User: The target is serine O-acetyltransferase from Bacillota, possibly just one domain: MSIFKELLYWKNNSPSKSYLGVLINPNYHSLIVFRFANFLYRHKVLFLPKILWYINRIIFSIDIDYRASIGKNFMIIHGIGIVIGKNVVIGKNCKVYQNCTLGGNGKSKKIDNVKVTMPIIGNNTAIYSNSTIIGPVLIGNNVIIGAATTIVKDIPDNVIVYEKKNIHKVNIHK

The starting binder is a nanobody: QVQLVESGGGLVQAGGSLRLSCAASGSTDADFFIGWYRQAPGKQRELVAAIADDGYTLYADSVKGRFTLSRDNAKNTVYLQMNSLKPEDTAVYYCNVFPRSDYWGQGTQVTVSS

A model of the two together, with the target as the first chain:
Amino acid sequence: MSIFKELLYWKNNSPSKSYLGVLINPNYHSLIVFRFANFLYRHKVLFLPKILWYINRIIFSIDIDYRASIGKNFMIIHGIGIVIGKNVVIGKNCKVYQNCTLGGNGKSKKIDNVKVTMPIIGNNTAIYSNSTIIGPVLIGNNVIIGAATTIVKDIPDNVIVYEKKNIHKVNIHK
Amino acid sequence: QVQLVESGGGLVQAGGSLRLSCAASGSTDADFFIGWYRQAPGKQRELVAAIADDGYTLYADSVKGRFTLSRDNAKNTVYLQMNSLKPEDTAVYYCNVFPRSDYWGQGTQVTVSS
Repeated sequence: MSIFKELLYWKNNSPSKSYLGVLINPNYHSLIVFRFANFLYRHKVLFLPKILWYINRIIFSIDIDYRASIGKNFMIIHGIGIVIGKNVVIGKNCKVYQNCTLGGNGKSKKIDNVKVTMPIIGNNTAIYSNSTIIGPVLIGNNVIIGAATTIVKDIPDNVIVYEKKNIHKVNIHK
Repeated sequence: QVQLVESGGGLVQAGGSLRLSCAASGSTDADFFIGWYRQAPGKQRELVAAIADDGYTLYADSVKGRFTLSRDNAKNTVYLQMNSLKPEDTAVYYCNVFPRSDYWGQGTQVTVSS
């Protein structure tokens, strides 16, 4: 079953490189709570998915909507302040760092003739800290979203996206 | 490499039904989100519907309510149930990952007669 493969993936990709290190990791616990809530939701269980979502927010400060679609081998790194909205789609082997927001902006567009309102993120994509992905955007496979980057348009496969923030101006008073 | 094989096409009268199959083999990493596409003669290939391995689905407006995706993860197969078929549904149907890869199979012809 994919649960054991995901644990192995975390072990191999975590600093401790140990199963015990992963099993005591609160970010891993939060992912498991999401996985269970999502499973219950997809099997039409009422109320309990929302309770699990609420628990996730209180215990871990991680707000992953139980109706999000998140592929296997998802990694959460320093997970405090993550927001992943309803119907956000994330492919396999992705990772998300602290203070990232993935959500809608009240707009829609058609991607390949299909109406989309939330971000769709491909496989093997990393989203570094304090990044915001908002609206009906398609982010491809093998993308790196650099820290403190705001995404409001489609991103092709196999790129690194970052924002230039180091502006050097002389501080002259006179 | 994931290989996706389409089957189940054929000739059917308007109002009829067909069920297409997309069987995957090889690595599973590329099969998270599987889409059915179609290409009518002289037209661009377009997405018809897509399904994630957790059951989340997207549909094009032109097929919503008539087409239903389902997925059998044990068989690694995605099914497209097409009901109330119209002549404008005539096309070669392909399955591929979404976001799409550059590799396309042979497709399966669906022909809807009036």

How does it sit?

Model: The structures and binding outcomes here are all computed predictions, not measurements. Residues are numbered sequentially along each chain, without an antibody scheme.

In CDR1, Phe32 lies against target Ile70, Gly71 and Ile90 to Lys92. In CDR2, Asp54 forms a salt bridge with target Arg42 and a hydrogen bond with Ser69, while Tyr56 rests on both and on Asn87 and Val89. CDR3 reaches target Ile120 and Leu138, and the framework meets the target between Lys110 and Val114.

User: What happens with Tyr56 to Arg, Leu58 to Phe and Tyr59 to Trp in the nanobody?

Model: The mutant ranks far lower than its parent sequence, the best design so far, and has no reliable pose. Arg56 might be repelled by target Arg42, but positions 58 and 59, both near target Val114, change too, so the cause is unresolved.

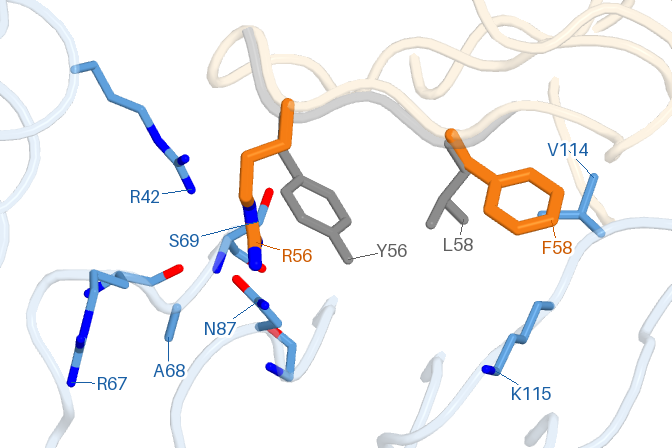
Tyr56 to Arg and Leu58 to Phe, overlaid on the parent pose near target Arg42 and Val114, with old side chains gray, new ones orange and target residues blue. Dashes in these pictures mark polar contacts in a single prediction; the text goes by what most predictions agree on, which may be fewer bonds.

User: And Asp29 to Glu, Asp54 to Glu and Pro99 to Leu?

Model: This underperforms badly in silico, with no dependable placement. Glu54 keeps the charge but may be too long to engage both target Arg42 and Ser69. Asp29 only grazes the target and Pro99 contacts its Gly122 and Leu138; the three effects cannot be separated.

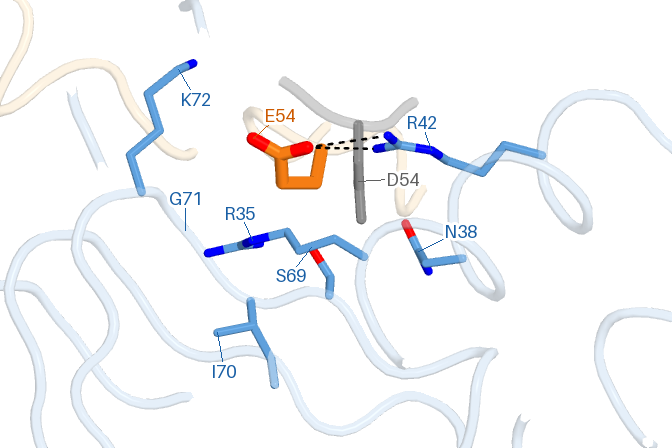
Asp54 to Glu beside target Asn38, Arg42 and Ser69.

User: What about Tyr56 to Gln alone?

Model: It comes out far behind in the prediction, and its position on the target becomes uncertain. A flexible amide probably cannot replace the ring's broad contact with target Arg42, Ser69, Asn87 and Val89.

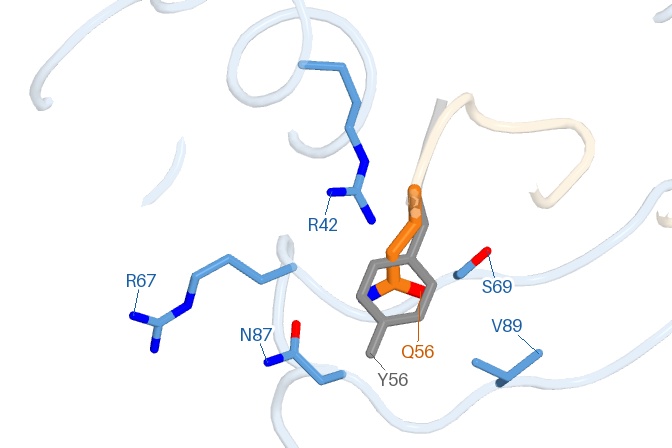
Tyr56 to Gln, overlaid on the parent pose near target Arg42, Asn87 and Val89.

User: Thr28 to Asp, Tyr56 to Ile and Pro99 to Arg?

Model: That mutant ranks much lower, with no trustworthy pose. Thr28 in the parent makes a backbone hydrogen bond with target Lys92. Losing the Tyr56 ring is a plausible cause, though no replacement is isolated here.

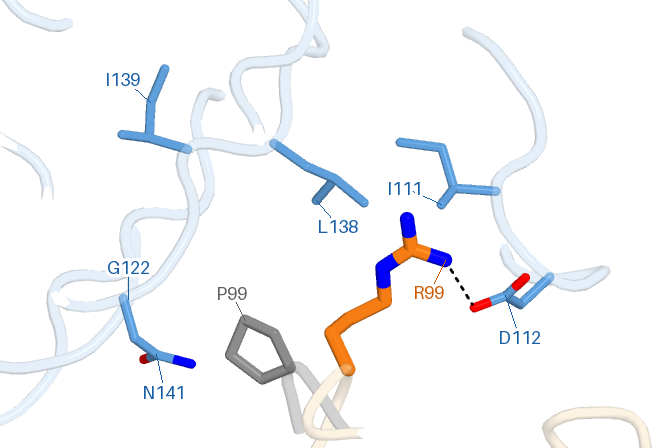
Pro99 to Arg near target Asp112 and Leu138.

User: How about Phe32 to Tyr, Phe33 to Leu and Asp53 to Arg?

Model: This outperforms the parent in silico and becomes the new parent sequence. Position 32 moves to target Ile121 and Gly122 and hydrogen bonds with Asn141. Leu33 gives up the contact with target Val89, and Arg53 merely brushes target Lys72. Elsewhere, Asp29 gains a salt bridge to that lysine and Phe98 reaches target Ile111, while Arg100 loses its bridge to target Asp112. The credit belongs to the set.

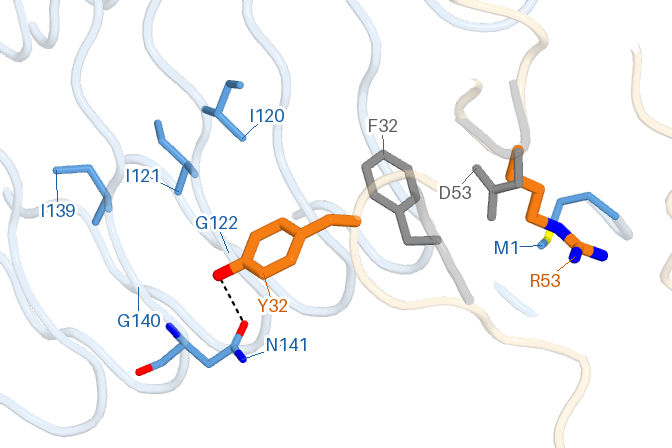
Phe32 to Tyr and Asp53 to Arg, with the old binder overlaid on the new pose, and target Ile121, Gly122 and Asn141.

User: What does Tyr56 to Trp do?

Model: It falls far behind in the prediction. Tryptophan keeps target Ser69 and Val89 and adds Ile120, but loses Arg42 and Asn87. Phe98 also leaves target Ile111 and Asp112. The bigger ring seems to shift the binder, so aromatic character alone is insufficient.

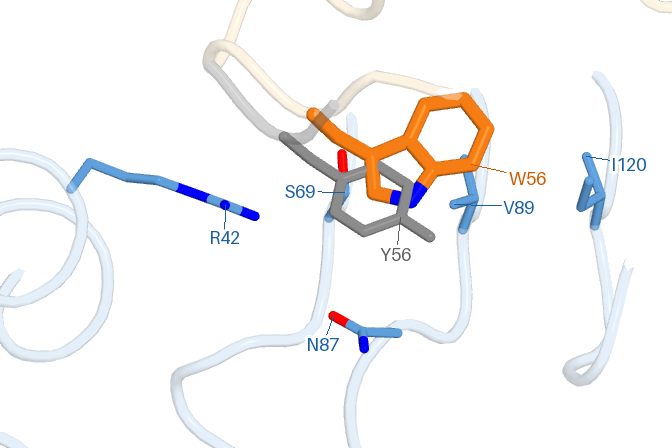
Tyr56 to Trp among target Arg42, Ser69, Val89 and Ile120.

User: And Asp54 to Trp?

Model: The mutant ranks far lower and cannot be placed with confidence. A bulky neutral ring cannot make aspartate's salt bridge with target Arg42, and probably crowds Ser69.

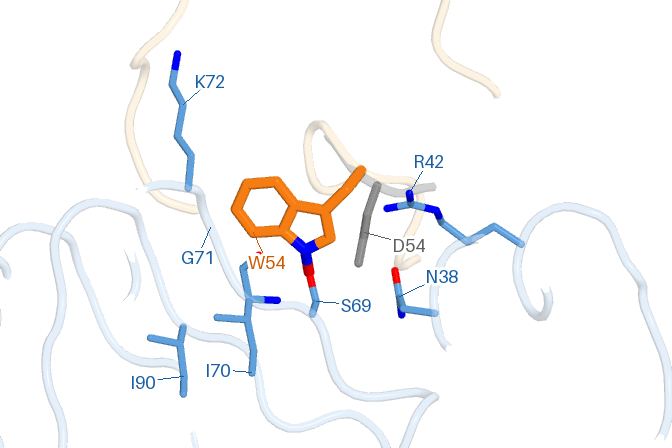
Asp54 to Trp beside target Arg42 and Ser69.

User: Leu58 to Asn?

Model: It underperforms heavily in silico, leaving the pose in doubt. Leucine lies against target Val114, and a polar amide of similar size is presumably a poor partner for that hydrophobic side chain.

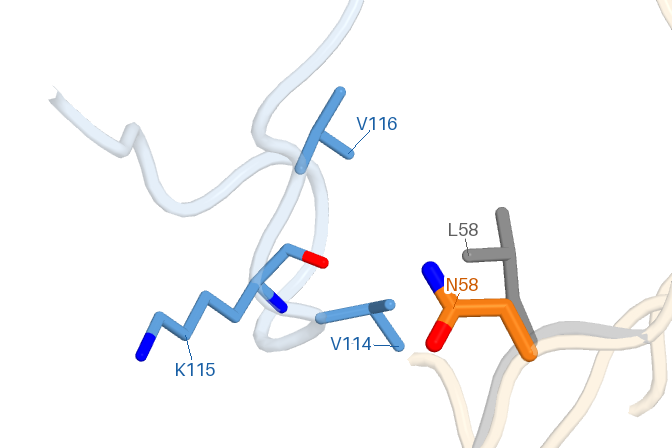
Leu58 to Asn, overlaid on the parent pose near target Val114.

User: What about Tyr56 to Trp, Leu58 to Tyr and Tyr59 to His?

Model: Together they come out far behind in the prediction, with no settled pose. Trp56 is already costly alone, and the other replacements, beside target Val114, do not rescue it.

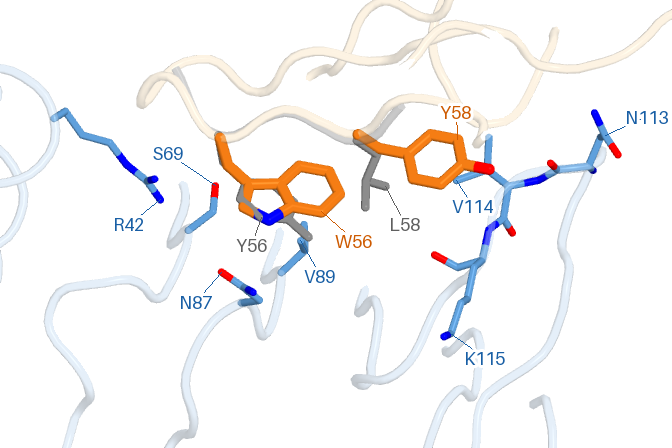
Tyr56 to Trp and Leu58 to Tyr, overlaid on the parent pose near target Arg42, Val89 and Val114.

User: How does Phe98 to Leu fare?

Model: Its rank is much lower. Phenylalanine sits against target Ile111 and Asp112, whereas leucine holds no lasting contact, perhaps for lack of reach. Pro99 also loses target Leu138, and new framework contacts with target Asp112 and Asn113 do not compensate.

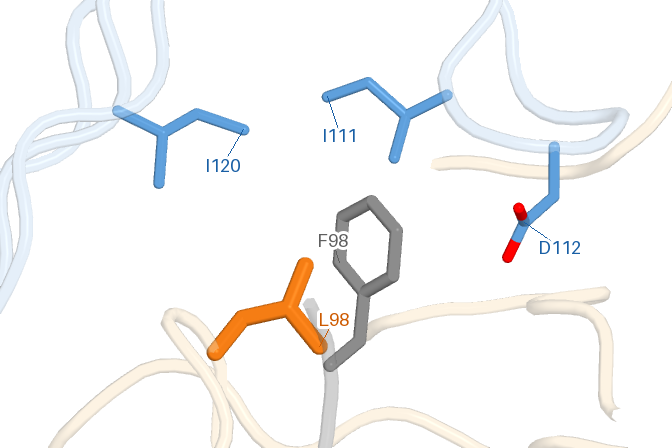
Phe98 to Leu near target Ile111, Asp112 and Ile120.

User: Tyr32 to Asp, Tyr56 to Ser and Pro99 to Ile?

Model: In silico this underperforms by a wide margin and gives no reliable pose. It removes the rings lying on target Ile121 and Val89 and alters the residue facing target Leu138. Losing Tyr56 might be enough to explain it.

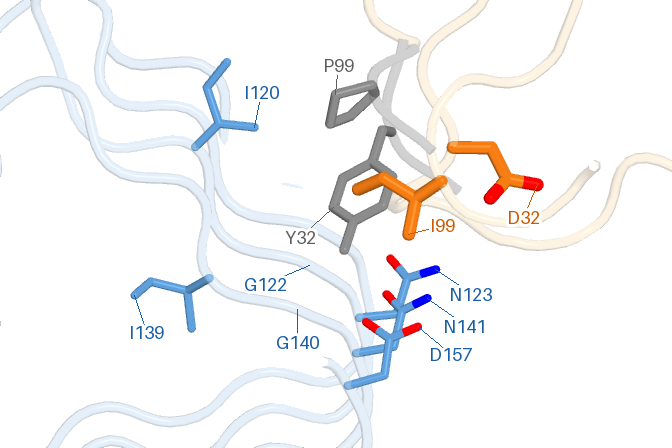
Pro99 to Ile and Tyr32 to Asp, overlaid on the parent pose near target Ile120, Gly122 and Asn141.

User: And Asp31 to Ser, Tyr32 to Phe and Tyr56 to Leu?

Model: The mutant ranks lower. Leu56 keeps target Ser69 and Asn87 but misses Arg42 and Val89. Phe32 lacks the hydrogen bond to target Asn141, and Asp29 loses its bridge to target Lys72. Position 31 hardly meets the target either way.

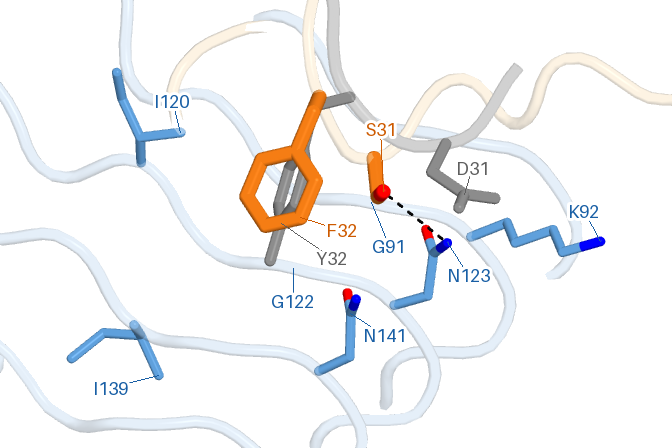
Tyr32 to Phe and Asp31 to Ser near target Gly122, Asn123 and Asn141.

User: What about Tyr32 to Phe by itself?

Model: It ranks about level, so the parent sequence stays. The ring keeps target Gly122 while losing Ile121 and the Asn141 hydrogen bond. The hydroxyl thus looks dispensable, which suggests that the previous mutant suffers from Leu56 or Ser31.

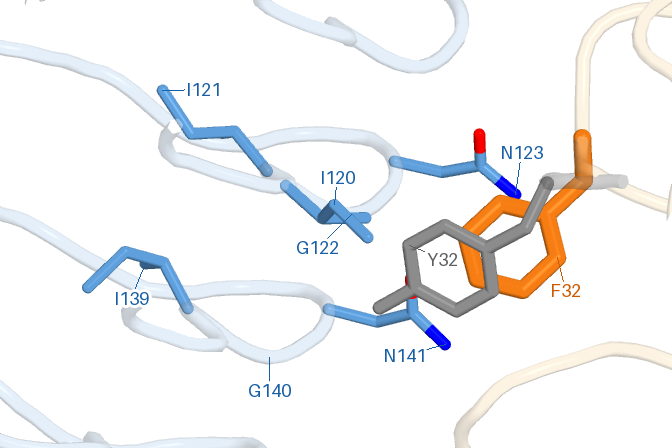
Tyr32 to Phe beside target Ile121, Gly122 and Asn141.

User: And Pro99 to Arg by itself?

Model: This comes out ahead in the prediction and is carried forward into the parent sequence. Both residues lie against target Leu138, and arginine adds no salt bridge, so local contacts do not explain the gain. The framework may settle differently: Glu46 and Leu47 gain packing with target Asp112 and Ile111 respectively, while Tyr37 and Phe98 leave that aspartate.

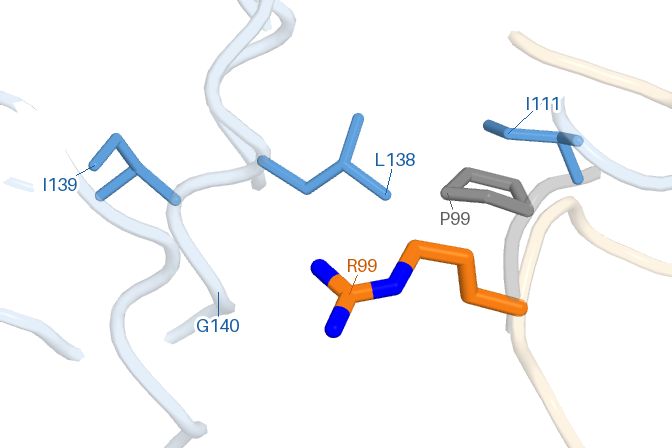
Pro99 to Arg beside target Ile111 and Leu138.

User: Asp29 to Tyr, Tyr59 to Trp and Arg99 to Ile?

Model: The combination ranks far lower, with no convincing placement. Tyr29 cannot form the salt bridge to target Lys72, and Ile99 puts a branched side chain by target Leu138. Tyr59 is only peripheral, but any of the three could contribute.

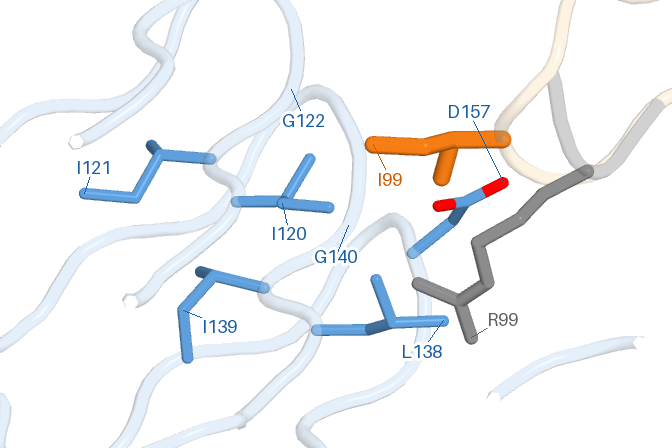
Arg99 to Ile near target Ile120 and Leu138.

User: What does Arg99 to Phe do?

Model: It underperforms in silico. The ring leaves target Leu138 for Ile120 to Gly122, Ile139 and Gly140, while Tyr32 gains hydrogen bonds to target Ser69 and Ile70. These added contacts may reflect a less favorable seating.

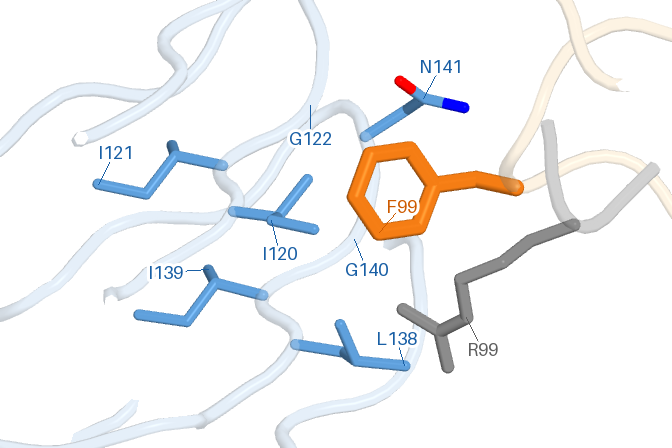
Arg99 to Phe among target Ile120, Gly122, Leu138 and Ile139.

User: Which design is best overall?

Model: The one carrying Phe32 to Tyr, Phe33 to Leu, Asp53 to Arg and Pro99 to Arg ranks far higher than the start, with a confidently predicted interface: QVQLVESGGGLVQAGGSLRLSCAASGSTDADYLIGWYRQAPGKQRELVAAIARDGYTLYADSVKGRFTLSRDNAKNTVYLQMNSLKPEDTAVYYCNVFRRSDYWGQGTQVTVSS

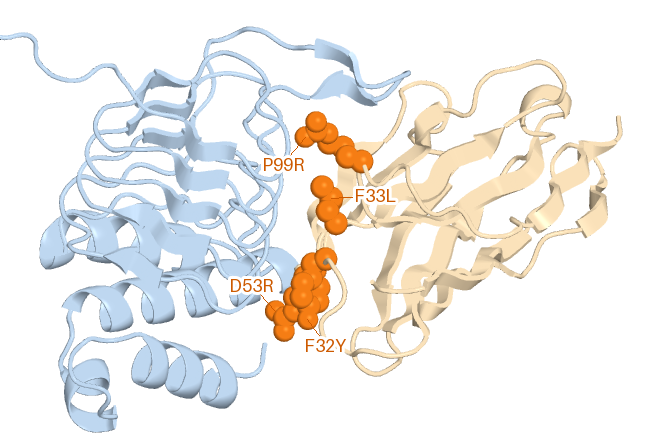
The final complex, with the target pale blue, the binder pale orange and side chains that differ from the start as orange spheres.

User: What does this target want from a binder?

Model: The predictions favor a short acid at binder position 54, engaging target Asn38, Arg42 and Ser69, and tyrosine at 56, spanning target Arg42, Ser69, Asn87 and Val89. They favor keeping hydrophobic Leu58, the Phe98 ring against target Ile111 and Ile120, and arginine at 99 beside target Leu138. Position 32 accepts tyrosine or phenylalanine. Asp29 pairing with target Lys72 and framework contacts along target Ile111 to Val114 also feature, though their contributions are not isolated.

The predictions disfavor bulk at 54, every alternative tried at 56, asparagine at 58, leucine at 98 and phenylalanine at 99.